Mutating a helical minibinder against a Yx(FWY)xxD lipoprotein

The surface the binder covers is a stretch of β-strand and its neighbouring loops on a lipoprotein with a Yx(FWY)xxD motif, from Pseudomonadota. The binder is a helical protein of 63 residues. All structures and binding effects described here come from computation, and none has been measured at the bench.

Target sequence: MRLQTLTCLSLLMMVAGSAVADSTNPPATLQFRETKLGKVLATRDQMTLYVFADDQPGRTMCYKDCLEHWEPYHAEANDQGFKHFSLLWRADETLQWAYKGQPLYTYKGDTRPGEVNGYKVDPKWSPARPLDPKKN

Starting binder: MRARARALVARIMREIARNRGRPGTRRALFELWNELQVMMTGDFTLEELERLERETDEVLAAA

Predicted structure:
């Protein structure tokens, strides 16, 4: 292990985050944000994240024409799930972030941080919201 | 139990790599991987983990 400690040091860049459990903070690439619609999940760049009602546990359903308006919030190869945040493989073998098992998307009609223009565009889409305590 | 669930994650990833020429098998393995990730975001029972292990075995046996 001694010869591997230097590579572990670079991998431990995430060590500043305690696994102990800041259960109130999402992963570094995700955050909750107050909007005129209440608290929603957003990207690090503060773009609103949405969920799609047709998505199934373990299966993503937004493809083809759906992707003209909605962009999967892709995870990177070294991302890890934490608390209610997980990774899911899309059918095209890319990784996508999910919250409470629901895959996350940005809306292409949102062009500035904090916008929620995807709200009520289509009844199958809604902003991703914090946990419902009853369902947790 | 979480170590056992992480071991299943690793097993499924190895089998995905081994089945490059079998897209139906890969799709099924990706879906099991996804279910496992969702399960691991909360508390889970031994029965839930054993179900995913059995389903993984079944997918591989049919490959």
């Amino acid at each position: 292990m001694r010869l591997q400690t230097l590579t572990c040091l670079s991998l431990l860049m995430m060590v500043a985050g305690s696994a102990v459990a800041d259960s109130t903070n999402p992963p570094a690439t995700l955050q909750f944000r107050e909007t005129k619609l209440g608290k929603v999940l957003a990207t690090r760049d503060q773009m609103t994240l949405y969920v799609f009602a047709d998505d199934q546990p373990g299966r993503t359903m937004c493809y083809k024409d759906c992707l003209e308006h909605w962009e999967p919030y892709h995870a990177e190869a070294n991302d890890q799930g934490f608390k209610h945040f997980s990774l899911l493989w899309r059918a095209d073998e890319t990784l996508q972030w999910a919250y409470k098992g629901q895959p996350l998307y940005t809306y292409k009609g949102d062009t500035r941080p904090g916008e929620v223009n995807g709200y009520k565009v289509d009844p199958k889409w809604s902003p991703a919201r914090p946990l419902d305590p009853k369902k947790n | 139990m979480r170590a056992r669930a992480r071991a299943l994650v690793a097993r499924i990833m190895r089998e995905i790599a081994r089945n490059r020429g079998r897209p139906g098998t890969r799709r099924a393995l990706f879906e099991l991987w996804n279910e496992l990730q969702v399960m691991m975001t909360g508390d889970f029972t031994l029965e839930e983990l054993e179900r995913l292990e059995r389903e993984t075995d079944e997918v591989l046996a049919a490959a």

In the starting model, the binder's second helix makes the contacts. Its F30 and W33 lie against the target's W89, with F30 also reaching E93, and W33 reaching L87 and L95. Binder N34 hydrogen-bonds to the backbone of target G58 and W89. Binder R26 and E31 form salt bridges with target E93 and R59, respectively, while binder V38 meets target G101 and binder T41 meets target H84 and S86. Every mutation is made in the binder, on the running best, which at first is the starting design.

Against the target, the M13→F, V38→M mutant is predicted to perform worse than the running best. M13, in the first helix, had no steady contact, while V38 rested on the target's G101. The mutant cannot be placed reliably, so neither mutation can be singled out.

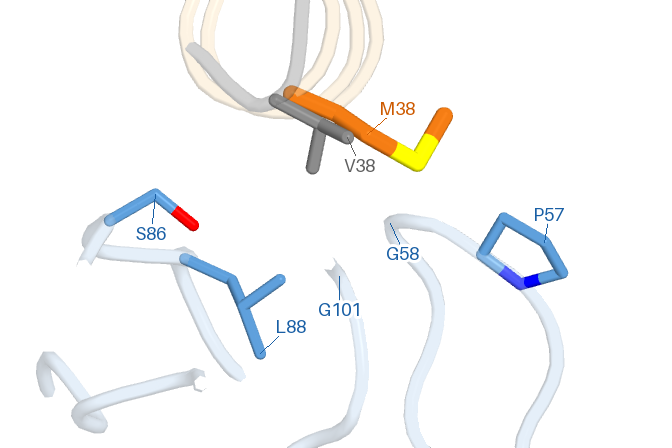
V38→M, with the old side chain in gray, the new one in orange, and target residues including P57 and G101 in blue. These views use one predicted model apiece and draw its polar contacts as dashes; the text follows the consensus of the predictions, so the two can differ.

Assuming the binder acquires R26→L and V38→R, the complex is expected to be less stable. Leucine cannot keep the salt bridge to the target's E93, and arginine brings a charge to where valine met the target's G101. Either could matter, but the binding geometry is uncertain.

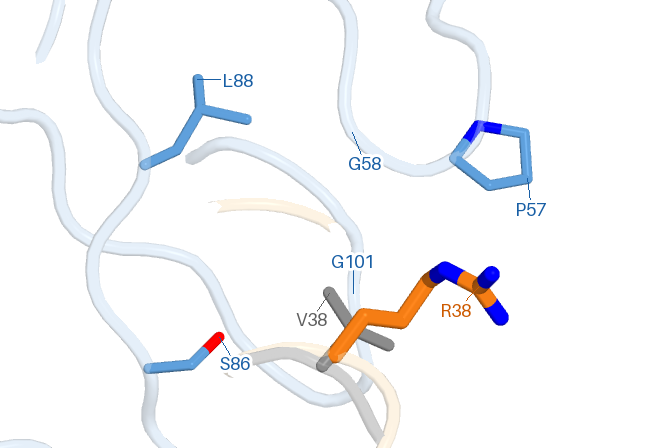
V38→R near target P57, G58 and G101.

Next to the running best, the R26→K, V38→A mutant is predicted to bind about equally well. Lysine keeps the salt bridge to the target's E93, while alanine only grazes the target's S86 and G101. A positive charge at 26 may be enough, and valine seems to add little at 38. The starting design stays.

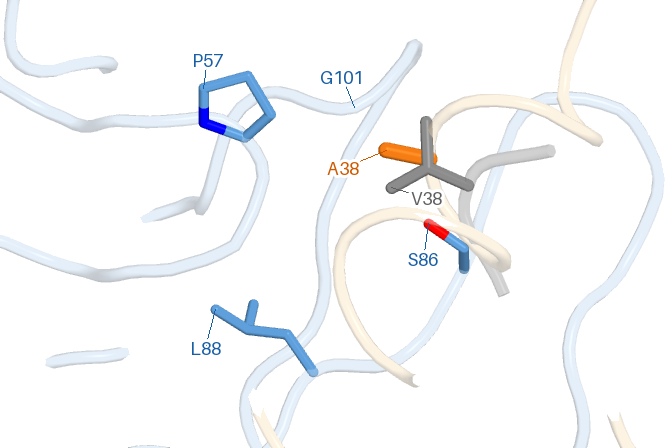
V38→A near target S86 and G101.

Were the binder to take on Q37→R, the predicted result would be a large loss of binding. Glutamine only brushed the target's S86 and L87, yet arginine leaves the model without a dependable placement. A long, charged side chain may fit poorly against this strand.

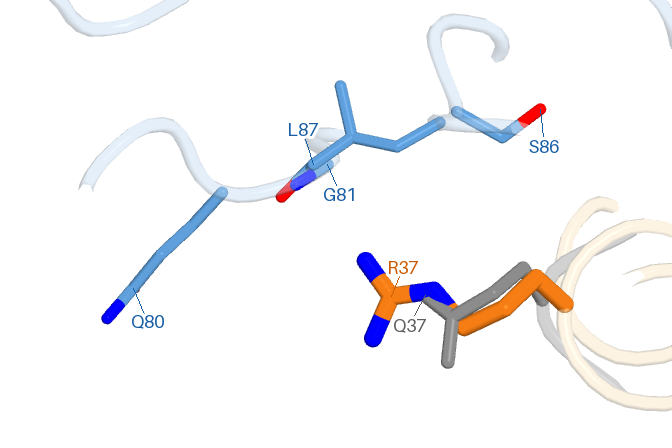
Q37→R beside target S86 and L87.

Under N34→R, computed binding is far worse. Asparagine hydrogen-bonded to the backbone of the target's G58 and W89 and sat against L88. The mutant has no trustworthy placement, plausibly because arginine is too long to bridge loop and strand as the short amide does.

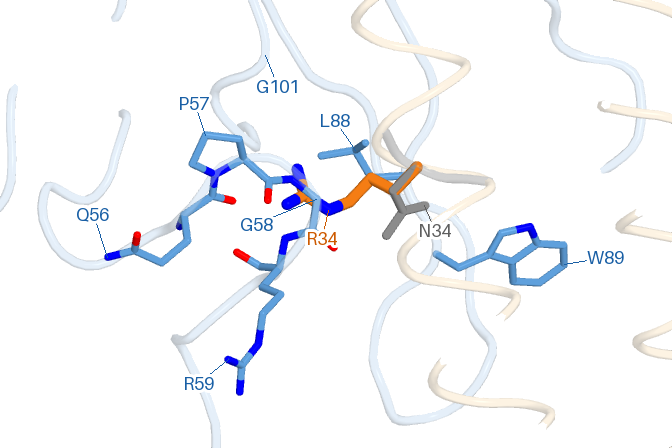
N34→R, laid onto the earlier design's pose, among target G58, L88 and W89.

Binding under F30→W and E31→Y is predicted to be impaired. F30 lay against the target's W89 and E93, and E31 paired with the target's R59. Tryptophan adds bulk and tyrosine removes a charge, but the model is too uncertain to separate the effects.

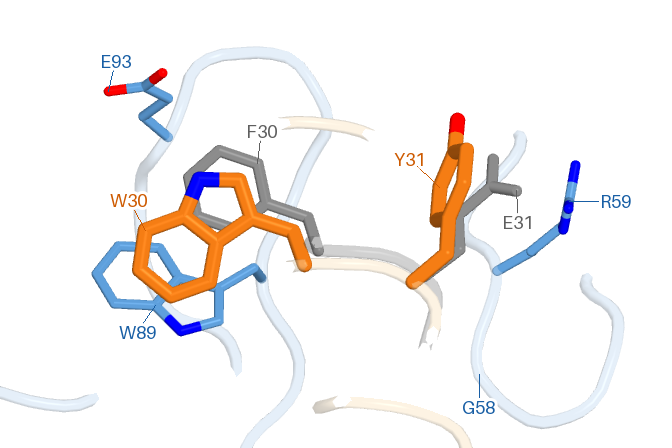
F30→W and E31→Y near target R59, W89 and E93.

Against the target, the M13→Q, Q37→T mutant is predicted to perform better than the running best, and replaces it. Position 13 has no steady contact before or after. Threonine at 37 hydrogen-bonds to the backbone of the target's L87, which glutamine only brushed. That bond is a plausible source of the gain, though the mutations are not tested apart.

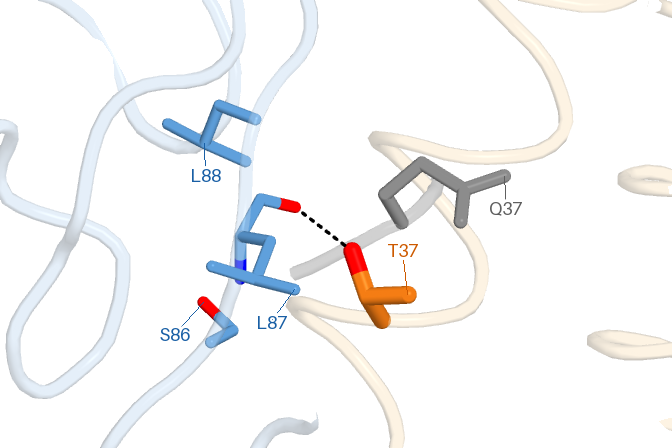
Q37→T beside target S86, L87 and L88.

Assuming the binder acquires I16→L and F30→W, the modelled complex is less stable. Leucine at 16, in the first helix, touches the target's W89 as isoleucine did. Tryptophan at 30 keeps W89 but trades the target's E93 for A91. Both mutants carrying W30 fare worse, which hints at excess bulk, although each includes another mutation.

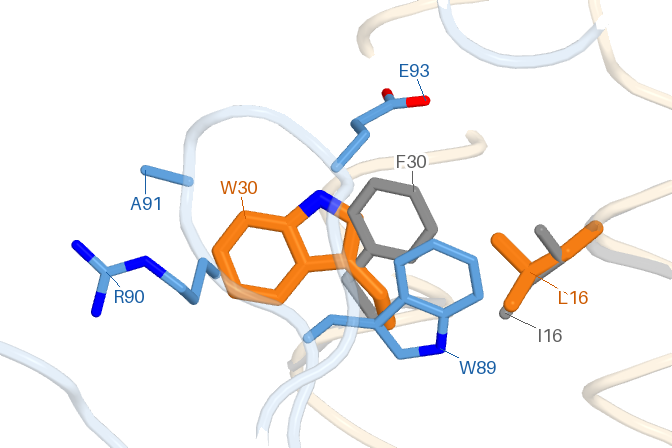
F30→W and I16→L near target W89, A91 and E93, with the old binder laid onto the new pose.

Next to the running best, the F30→M mutant is expected to bind better, and M30 is carried forward. Methionine touches the target's W89 and E93 just as phenylalanine did, so the contacts do not explain the gain. A flexible nonpolar chain may settle against the tryptophan more easily than a rigid ring.

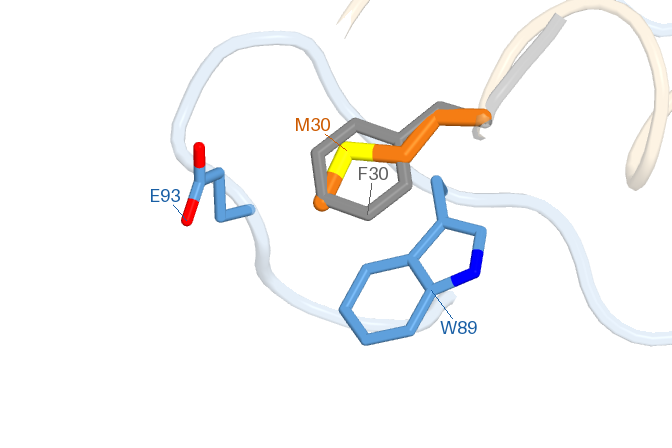
F30→M beside target W89 and E93.

Were the binder to take on M30→R, the model predicts a loss of binding. Arginine keeps the contacts with the target's W89 and E93 and even adds a salt bridge to E93, while a backbone hydrogen bond between binder T41 and target H84 disappears. The new ion pair may not repay the cost of partly burying a charge.

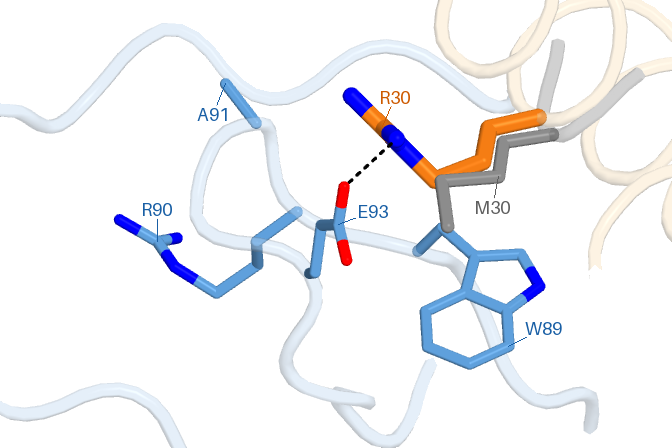
M30→R near target W89 and E93.

Under I16→L and N34→S, predicted binding is far worse, with no reliable geometry. I16 touched the target's W89, and N34 linked the backbone of its G58 and W89. Serine is probably too short to make that link, though leucine may share the blame.

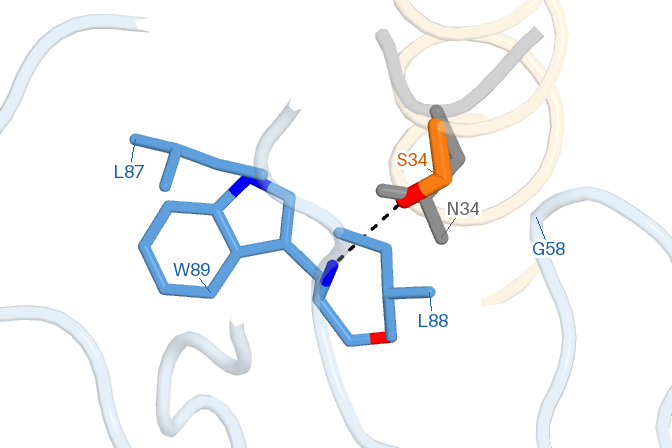
N34→S among target G58, L88 and W89.

Binding under W33→F is computed to improve, and this mutant becomes the running best. The smaller ring keeps tryptophan's contacts with the target's L87 and W89. Elsewhere, binder Q13 gains a hydrogen bond to the backbone of target A77, while binder V38 leaves target G101 and binder T41 loses its contact and hydrogen bond with target H84. The smaller ring may let the binder reseat itself.

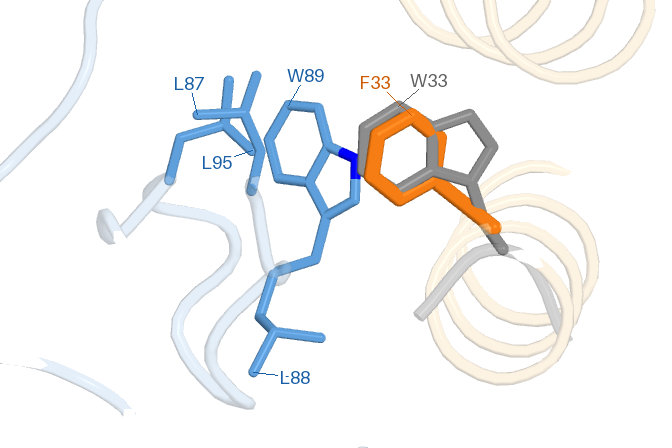
W33→F beside target L87, W89 and L95.

Against the target, the T37→Q mutant is predicted to perform on par with the running best, so T37 stays. By now threonine only skims the target's S86, L87 and L88, whereas the restored glutamine touches L87 and hydrogen-bonds to its backbone. Binder F33 gains target L95, but binder Q13 loses its bond to target A77. These changes may cancel, and evidently either residue at 37 can reach the strand, depending on its surroundings.

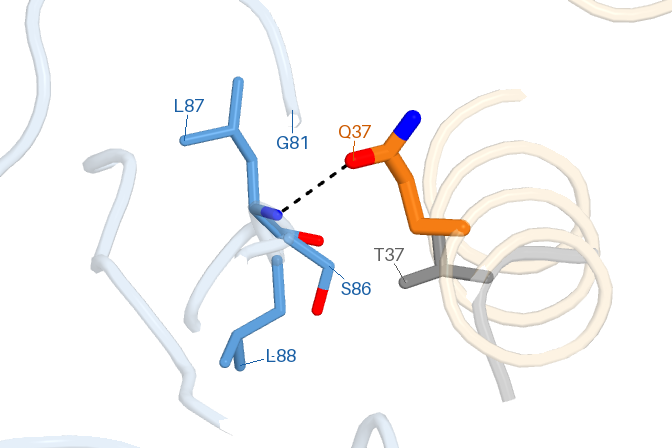
T37→Q beside target S86, L87 and L88.

Assuming the binder acquires I12→L, the complex is expected to be about as stable as before. Neither side chain makes steady contact with the target from this spot in the first helix, and I12 is kept.

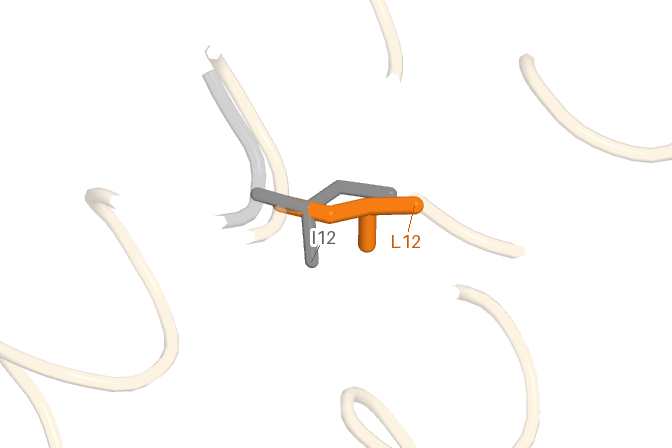
I12→L, with no target residue close enough to be drawn.

Next to the running best, the N34→D mutant is predicted to bind far worse, and its placement is uncertain. Aspartate is nearly the shape of asparagine, but it is charged and its side chain cannot donate a hydrogen bond. The backbone at the target's G58 and W89 therefore seems to need the amide's chemistry as well as its size.

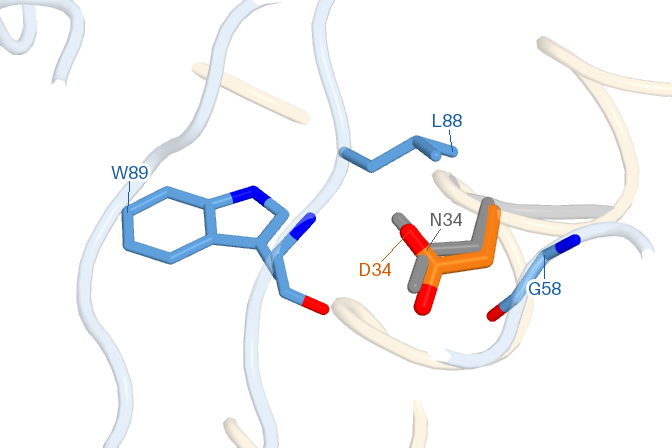
N34→D, laid onto the earlier design's pose, among target G58, L88 and W89.

Were the binder to take on N34→D and T37→G, the expected result would be a large loss of binding. No dependable complex emerges. Glycine removes a side chain that skimmed the target's S86 to L88 and may loosen the helix, but D34 alone already produces a large predicted loss.

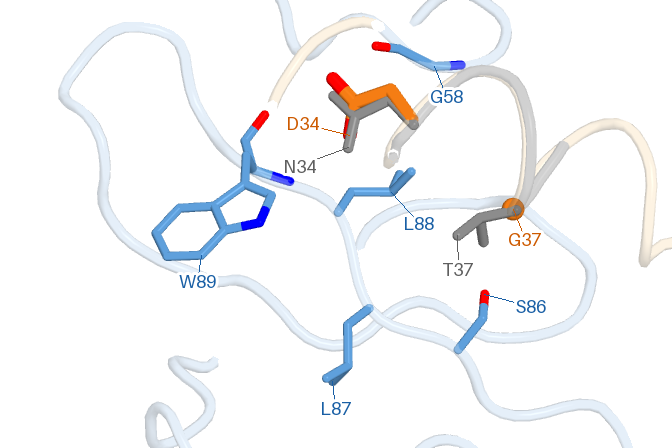
N34→D and T37→G, laid onto the earlier design's pose, near target G58, L87 and W89.

Under Q13→F and N34→L, modelled binding is far worse, and the binder's position is unresolved. Neither new side chain can hydrogen-bond, as Q13 did to the backbone of the target's A77 and N34 did to that of G58 and W89. The earlier mutants point toward position 34, without clearing F13.

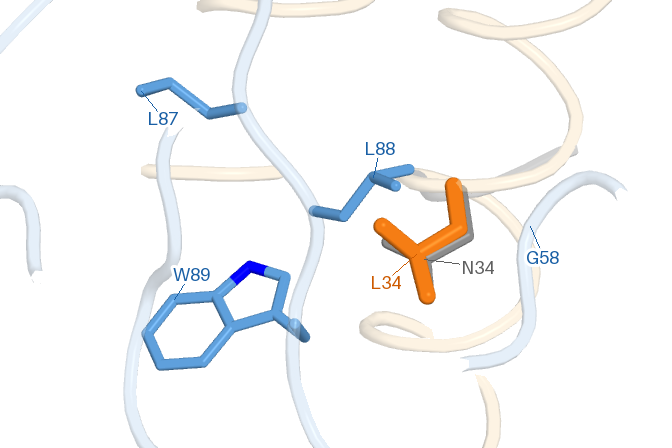
N34→L, laid onto the earlier design's pose, among target G58, L88 and W89.

Binding under T25→I and V38→Y is predicted to improve, and both mutations are kept. Position 25, in the second helix, has no steady contact either way. V38 had come to rest on the target's P57, and tyrosine covers both P57 and G101. Binder T41 regains target H84, while binder Q13 loses its bond to target A77. A flat ring lying across these loops plausibly helps, though I25 could also contribute. Size alone seems an unlikely explanation for the earlier results with M38 and R38.

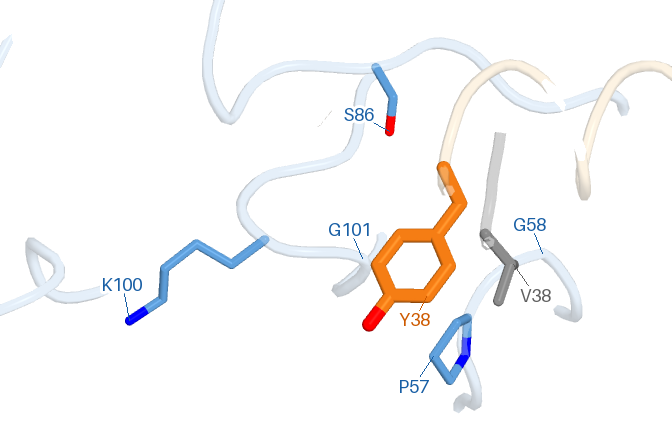
V38→Y near target P57, K100 and G101.

This last mutant is the best design overall, with a confidently modelled interface and far better predicted binding than the start. It carries M13→Q, T25→I, F30→M, W33→F, Q37→T and V38→Y.

Final binder: MRARARALVARIQREIARNRGRPGIRRALMELFNELTYMMTGDFTLEELERLERETDEVLAAA

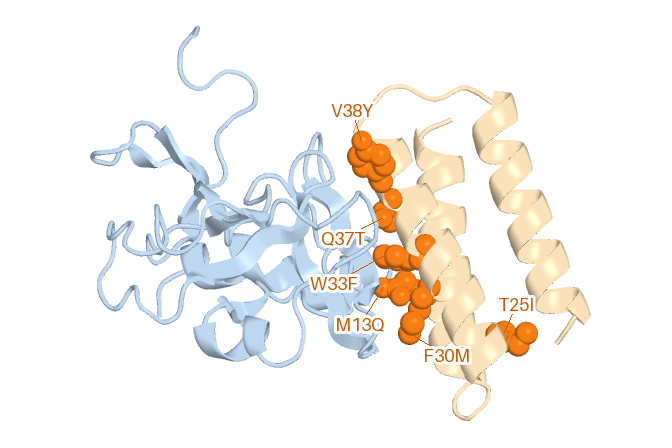
The final complex, with the target in pale blue, the binder in pale orange, and side chains that differ from the start as orange spheres.

Above all, the predictions favor asparagine at binder position 34, bonded to the backbone of the target's G58 and W89. Every mutant that replaces it, whether with arginine, aspartate, serine or leucine, is predicted to bind far worse. Around the target's W89 they favor moderately sized nonpolar side chains: methionine at 30, phenylalanine at 33, where it also meets L87 and L95, and the original isoleucine at 16. In the final model, binder Q13 also touches W89 and hydrogen-bonds to it.

Along the rest of the site, they favor threonine or glutamine at 37 facing the backbone of the target's L87, and are consistent with arginine or lysine at 26 opposite its E93. Tyrosine at 38, over the target's P57 and G101, looks useful but is tested only with I25, and the unchanged T41 rests on the target's H84. The predictions argue against arginine at 30 or 37 and, less firmly, against tryptophan at 30.